# A minibinder against a hemerythrin-like domain

The binder covered a mostly helical face of a hemerythrin-like domain-containing protein, where exposed leucines and isoleucines lay among histidines, glutamates and arginines. The starting design, 65 residues long, met this surface with an N-terminal loop and two helices.

Target sequence: MVSGPGLKQVDSHAAIHEAALSEARELNDILTQLLKDEQKEKALEIAYITVEHWETRTLRHAEAEENGLYKDLVEESPELENDVIALTRDHNTMRYFVKKIKETLENEGINDEVLQQFHALVHVDMFHNLEEERILPHH

Starting binder sequence: QLLFLAPNATPEQRARLRELYRQENEALSEVYERALAGPMSPEEYADAQLQVERYYARRQEEILQ

In silico complex, binder last:
Amino acid sequence: MVSGPGLKQVDSHAAIHEAALSEARELNDILTQLLKDEQKEKALEIAYITVEHWETRTLRHAEAEENGLYKDLVEESPELENDVIALTRDHNTMRYFVKKIKETLENEGINDEVLQQFHALVHVDMFHNLEEERILPHH
Amino acid sequence: QLLFLAPNATPEQRARLRELYRQENEALSEVYERALAGPMSPEEYADAQLQVERYYARRQEEILQ
């Protein structure tokens, strides 16, 4: 049997990727409005949901990629080693922001600094994903 | 997709929708991890993702009835 018209691996990763980013942006928009309307109790609830979203949808993927895909890429194509180091650095930057956000939420609650850090996560992840797509196998 | 924020939902409905949102996020992450951990064709990956999305869409509709 010879049939393989399925989606390219890159296309499937990109679709999940865009869905996660779209939801993170929507959560950031909601946080922005709640803070503008001075609804801090609701904003704090949404901030914790946003942290959970990042930890579940993005950082778990990051860990799985580091433990599998990135090692396989370098084994197959040693010239990609510096690219994989850079991709891993992006993941560490996102982990740092999530850690700082959680500390701030616990100690100070939701504020403009937290919202700025949520926006930074979106930008870091967006550029990270474009670079990742550049080096992943295409079919 | 953030149906737990729907203005017409009761507090009980919101709590249930919030839990479904958490569960869906975990299920999508598990599909991704399976695709990375072993040979999964692009078609199998897309089908698994779609199955998760369809399952949770049905659960959300049931809560809001």

All structures were models, and computation, not measurement, decided whether a change strengthened, weakened or maintained binding. Each candidate was made from and compared with the reference, the best design up to that point.

## The faces of the two helices

The first candidate combined Y to E at position 21, R to E at position 22, N to E at position 25 and Y to H at position 32. Binder Y21 had hydrogen-bonded to target E23 and H53 and rested on I49, while binder R22 lay against target E52. Binder N25 had touched target T56 and hydrogen-bonded to R57, and binder Y32 had met target H13, H61 and E65.

The candidate was predicted to bind far more weakly, and the model could not place it reliably. Adding acids near target E23 and E52 while removing both tyrosines may have been responsible, but no single substitution could be blamed.

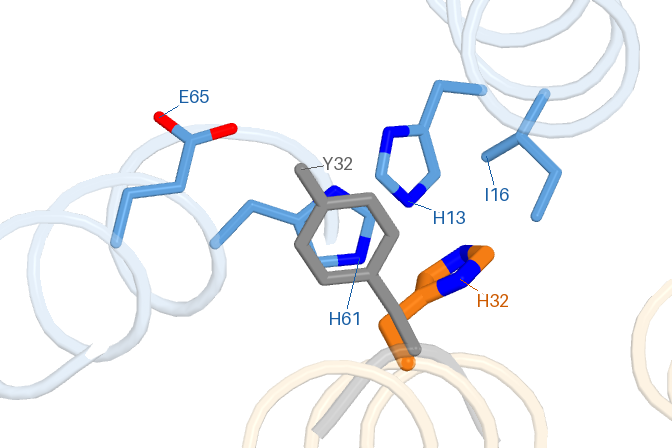
Y to H at binder position 32, laid onto the earlier pose near target H13, I16, H61 and E65, with the old side chain gray, the new one orange and target residues blue. Only one of the repeated predictions is pictured each time, with dashes for its possible hydrogen bonds; only those that persist from model to model count as bonds in the text.

In the second helix, Q to A at position 49 shortened a side chain that had leaned on target I16. The modelled interaction got weaker, and the binder's placement was again uncertain. Glutamine may have helped cover the isoleucine, although without a dependable structure this remained a guess.

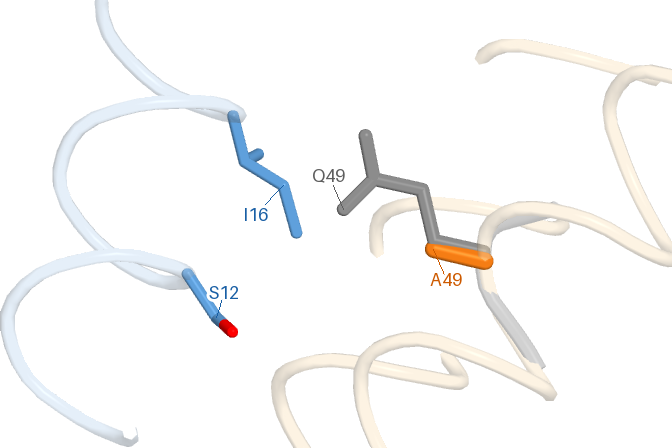
Q to A at binder position 49, with target S12 and I16.

## The surface around target E23

L to F at position 2 altered a residue of the N-terminal loop that had rested against target E26 and L27. This candidate was superior by the score and became the reference. The phenylalanine kept those neighbors and also reached target E23 and I30, though binder N25 lost touch with target T56. The broader ring probably covered more of the nonpolar patch formed by target L27 and I30.

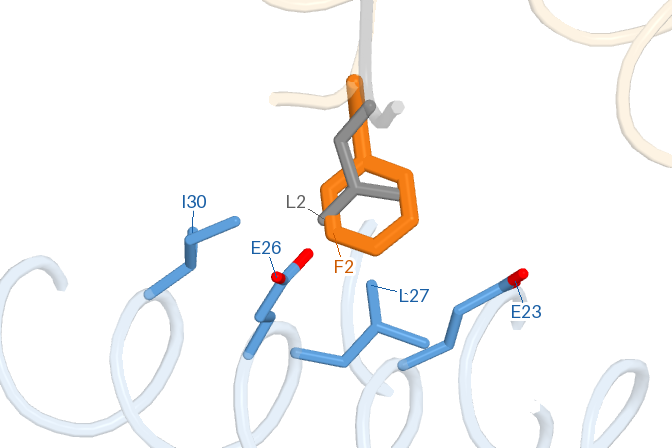
L to F at binder position 2, with target E23, E26, L27 and I30.

E to R at position 24 reversed the charge of a first-helix residue that had made no lasting contact with the target. Predicted binding became much tighter, and the substitution was carried forward. Binder R24 formed a salt bridge with target E23, while binder F4 gained contact with target I46 and binder Y32 with target H13. Pairing with the acid apparently outweighed any repulsion from target R57, which also lay close.

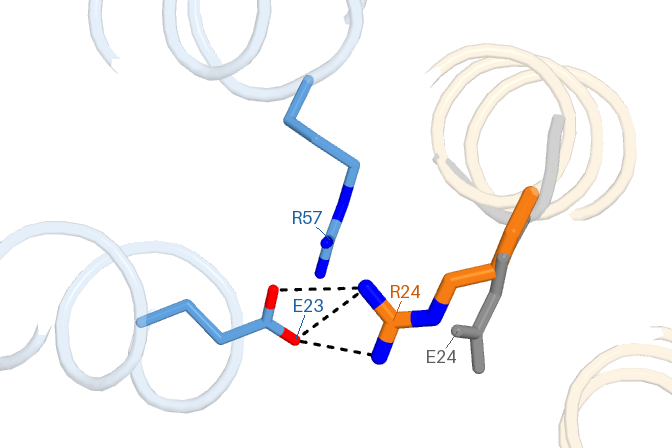
E to R at binder position 24, with target E23 and R57.

## The region of target R60 to E65

Late in the first helix, L to F at position 36 enlarged a side chain seated among target L7, A64 and E65. The result was far inferior by the score. The ring additionally touched target S3 and L69, and its backbone hydrogen-bonded to that of target G4, but binder Y32 lost its close fit against target E65. A rigid ring may have crowded the neighboring tyrosine, so extra contacts did not amount to a better interface.

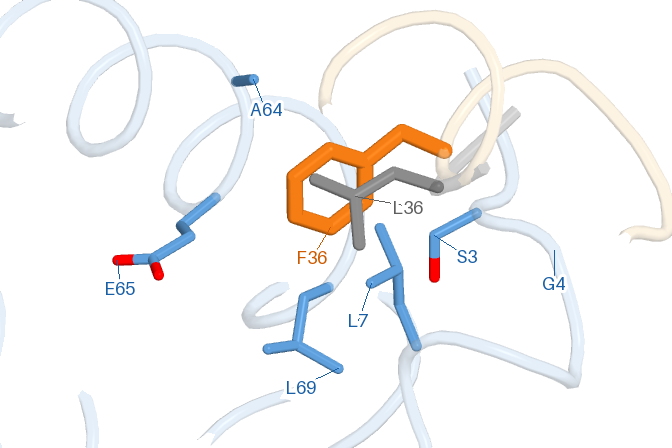
L to F at binder position 36, with target S3, G4, L7, A64, E65 and L69.

Another candidate joined R to H at position 18, R to V at position 22, E to A at position 30 and Y to V at position 32. Binder R18 had touched target I49 and paired with E52, binder R22 had grazed target E52 and T56, and binder E30 had paired with target R60. Binder Y32 had nestled among target L7, H13, I16, H61 and E65, hydrogen-bonding to the last.

Together the substitutions were predicted to be highly damaging. Both salt bridges disappeared, binder V22 touched target E52, and binder V32 reached only target I16 and H61. Lost charge pairing and a poorly filled site were both plausible causes, and they could not be separated.

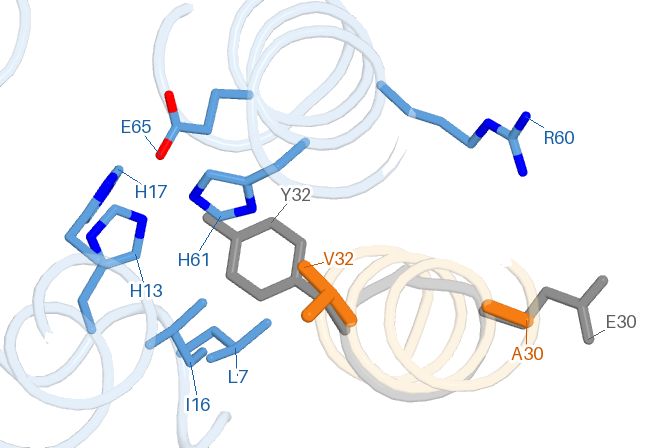
Y to V at binder position 32 and E to A at position 30, with target residues including H13, I16, R60, H61 and E65.

In the loop between the helices, G to S at position 38 added a side chain where the binder had no persistent hold on the target. It was predicted to be tolerated, and the reference stayed. The serine found no partner either, and a new contact between binder P39 and target S3 brought no evident benefit.

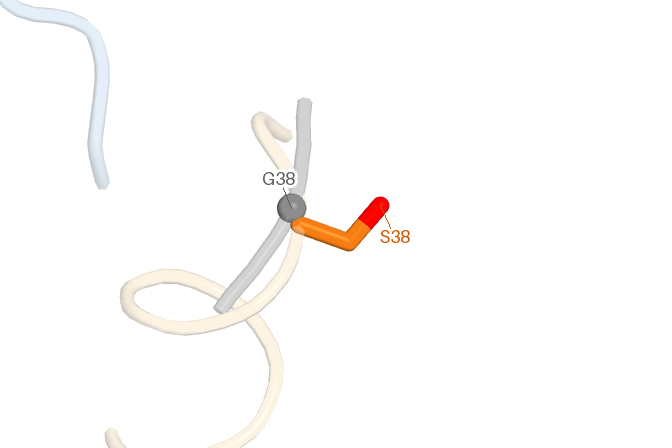
G to S at binder position 38, with no target residue near enough to be drawn.

E to D at position 30 shortened the acid that had formed a salt bridge with target R60. The modelled interaction was essentially unchanged, so glutamate was retained. Aspartate kept the bridge, and binder E26 also paired with target R60, while binder E33 fitted less closely against it. The neighboring acids seemed able to share this arginine in more than one way.

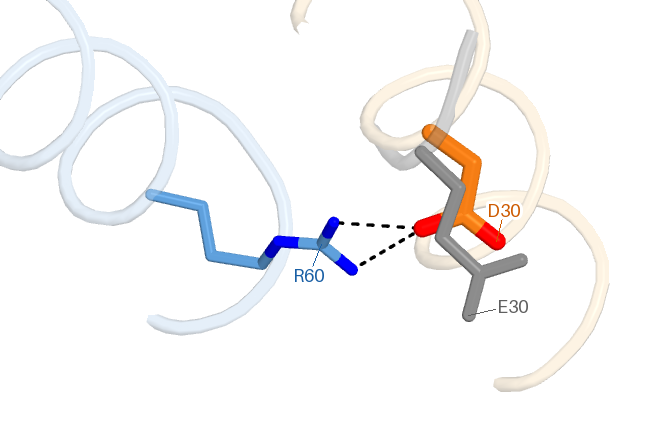
E to D at binder position 30, with target R60.

## The surface around target I49

Y to D at position 21 replaced the tyrosine that had lain on target I49 and hydrogen-bonded to E23 and H53. Binding was predicted to be much weaker. The aspartate made no stable contact and the binder shifted, taking its F2 away from target E26 and I30 and breaking the bridge from its R18 to target E52. A short acid probably could neither cover the isoleucine nor sit comfortably near target E23.

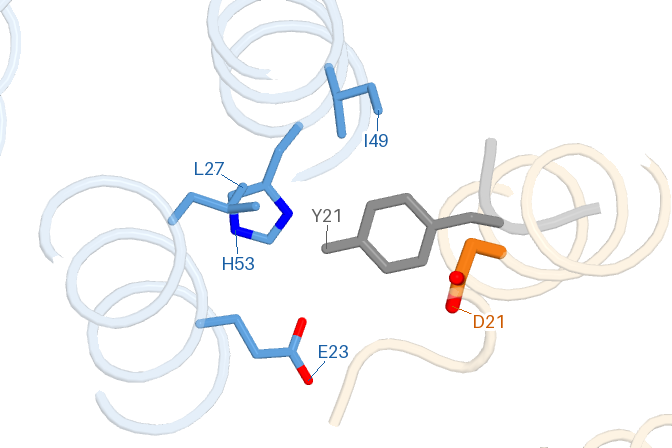
Y to D at binder position 21, with target E23, L27, I49 and H53.

R to K at position 18 exchanged the arginine that had touched target I49 and paired with E52. The candidate was about level with the reference by the score and was not adopted. Lysine still reached target I49 but formed its salt bridge with target E45, which suggested that either acid could serve a long, positive side chain.

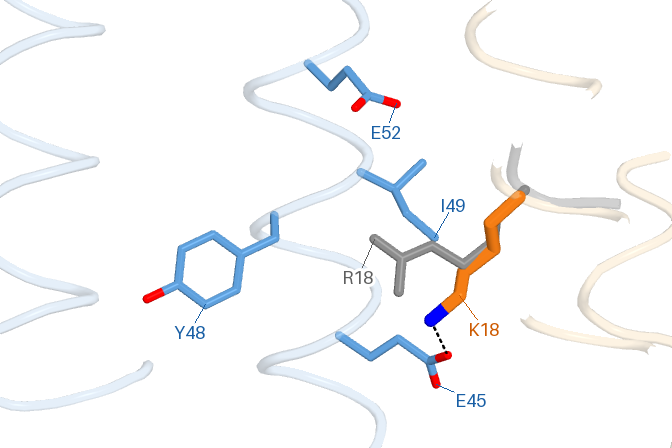
R to K at binder position 18, with target E45, Y48, I49 and E52.

Y to F at position 21 came together with R to K at position 22, G to A at position 38 and A to R at position 48. Binder Y21 had engaged target E23, I49 and H53, and binder R22 had only brushed target E52 and T56. Binder G38 and A48 had no regular partners.

This combination was predicted to bind more tightly, and all four substitutions entered the reference. Binder F21 lay against target I49 and H53 without the tyrosine's hydrogen bonds, so the hydroxyl appeared dispensable. Binder K22 remained marginal, binder A38 grazed target S3, and binder R48 stayed clear of the target. The contacts did not reveal which substitution produced the gain.

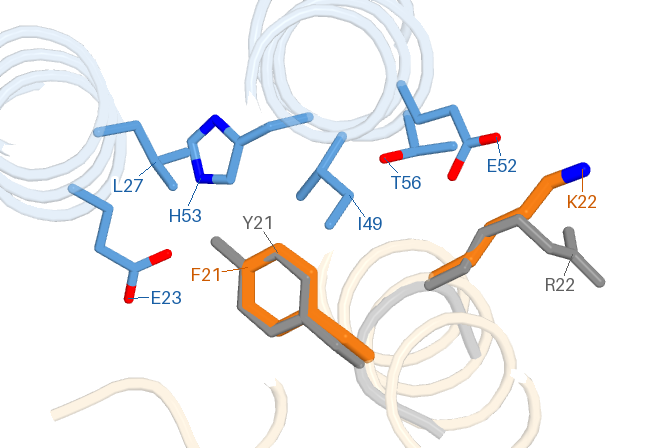
Y to F at binder position 21 and R to K at position 22, with target E23, L27, I49, E52, H53 and T56.

## The connecting loop and the charged contacts

A to E at position 38 put an acid where alanine had skimmed target S3. Predicted binding hardly moved, and alanine stayed. The glutamate made no sustained contact, and binder L36 lost touch with target L69 at no apparent cost.

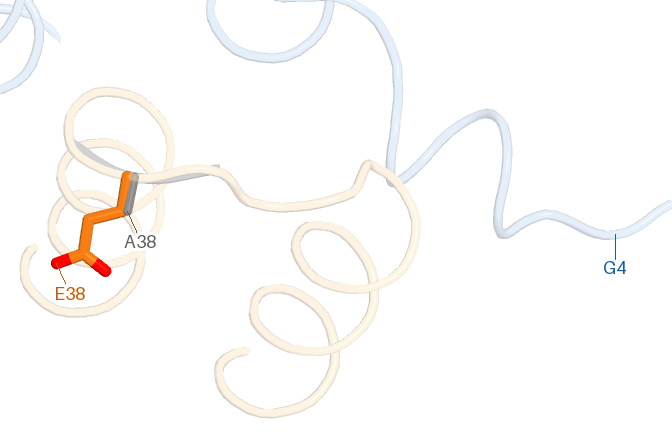
A to E at binder position 38, with target G4.

R to L at position 18 removed the charge from the residue that had rested on target I49 and bridged to E52. The modelled interaction got much weaker. Leucine touched target E45 and I49 but could form no salt bridge. Farther along the helix, binder E30 lost its bridge to target R60, and binder Y32 and E33 loosened against target E65 and R60, respectively. Since lysine had been tolerated, positive charge probably mattered here beyond nonpolar contact.

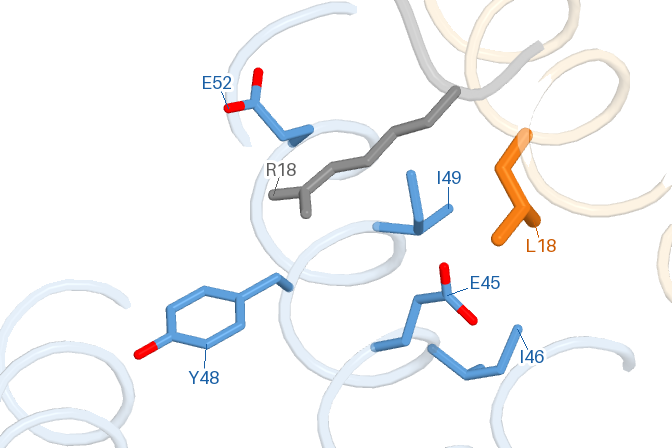
R to L at binder position 18, with target E45, I46, Y48, I49 and E52.

E to A at position 33 took away an acid that had lain along target R60 and formed a salt bridge with it. The change was predicted to be damaging. Alanine had no lasting partner and the binder adopted a different pose, suggesting that the bridge had helped to position the helix.

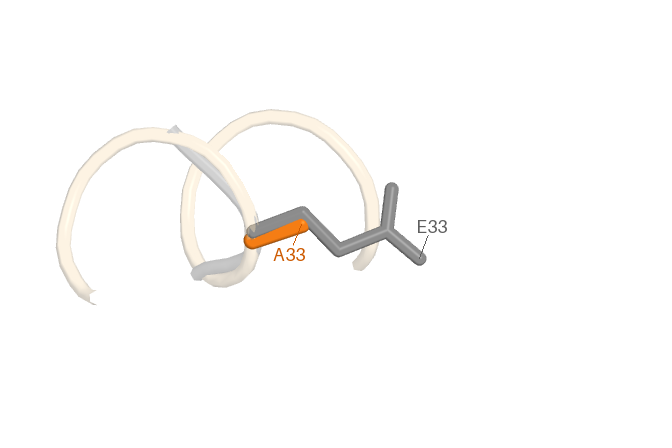
E to A at binder position 33, with the old binder laid onto the new pose and no target residue near enough to be drawn.

E to S at position 33 replaced the same partner of target R60 with a small polar residue. This candidate was inferior by the score. Serine did not engage the target, and the pose again differed. A hydroxyl apparently could not stand in for the reach and charge of glutamate.

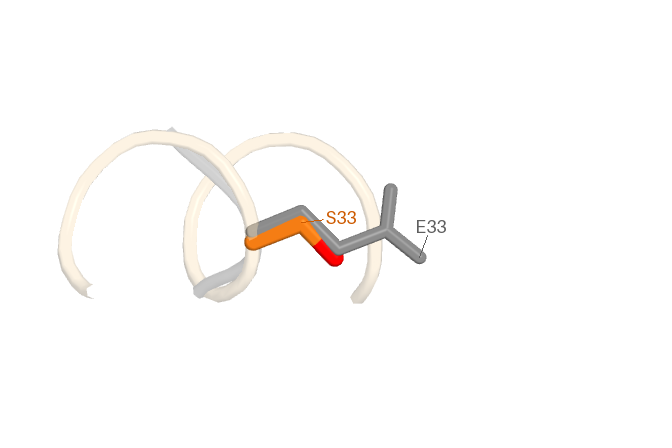
E to S at binder position 33, with the old binder laid onto the new pose and no target residue near enough to be drawn.

## Beside the target's N terminus

M to F at position 40 changed a loop residue that had made glancing contact with target V2, S3, G4 and G6. The candidate was predicted to bind more weakly. The ring found no consistent partner, and binder L36 parted from target L69. That same loss had been tolerated earlier, so the contacts explained little, though flexible methionine may have suited this edge better.

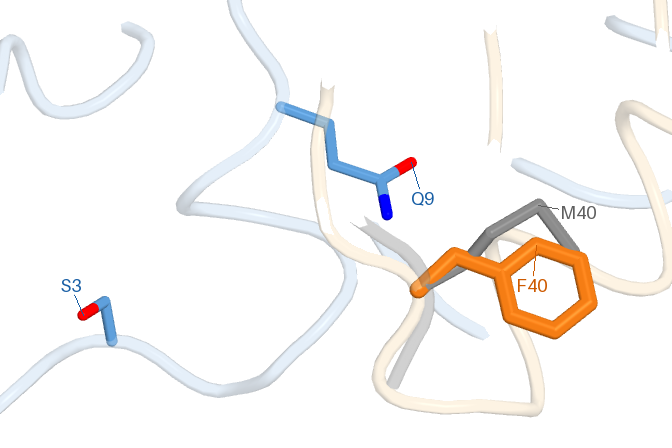
M to F at binder position 40, with target S3 and Q9.

L to M at position 36 swapped the leucine seated among target L7, A64, E65 and L69. It was predicted to be tolerated, leaving the reference in place. Methionine kept all those neighbors, and binder Y32 gained a hydrogen bond to target H13. A flexible chain of similar size seemed to fit where phenylalanine had not.

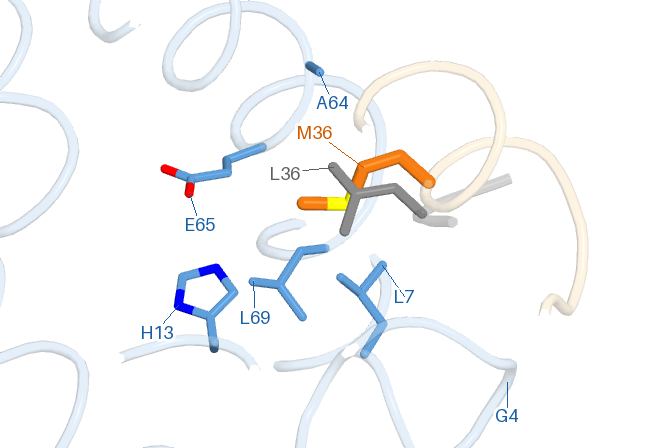
L to M at binder position 36, with target G4, L7, H13, A64, E65 and L69.

A to S at position 38 added a hydroxyl to the residue that had lightly touched target S3. The score did not meaningfully separate it from the reference, and it was not kept. Serine made no regular contact, and binder L36 again left target L69. Like the other single substitutions here, this suggested a permissive position.

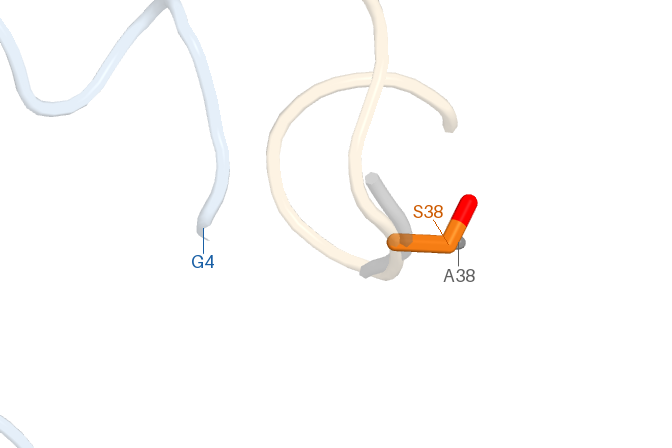
A to S at binder position 38, with target G4.

## What the target favored

The best design overall carried L to F at position 2, Y to F at position 21, R to K at position 22, E to R at position 24, G to A at position 38 and A to R at position 48. It had a confidently modelled interface and was predicted to bind far more tightly than the starting design.

Final binder sequence: QFLFLAPNATPEQRARLRELFKQRNEALSEVYERALAAPMSPEEYADRQLQVERYYARRQEEILQ

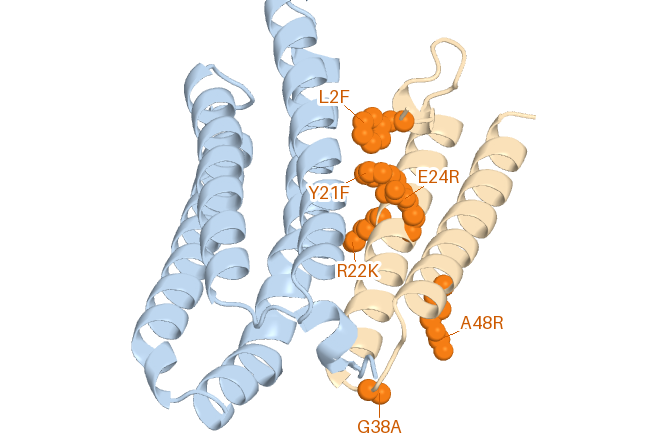
The whole final complex, with the target pale blue, the binder pale orange and side chains that differ from the start as orange spheres.

The predictions favored nonpolar cover interspersed with matching charges. Phenylalanine suited binder position 2, over target L27 and I30, and an aromatic ring suited binder position 21, over target I49 and H53. Leucine or methionine fitted binder position 36, beside target L7 and A64. Binder Y32 spanned target I16, H61 and E65 and looked worth keeping, although it was only ever replaced alongside other substitutions.

Among the charges, the models favored arginine at binder position 24 for target E23, and arginine or lysine at binder position 18 for target E52 or E45. Target R60 was served by glutamate at binder position 33 and either acid at binder position 30. Binder position 38 accepted every residue tried.

The predictions argued against an acid at binder position 21, loss of charge at positions 18 or 33, phenylalanine at positions 36 or 40, and trimming binder Q49 to alanine.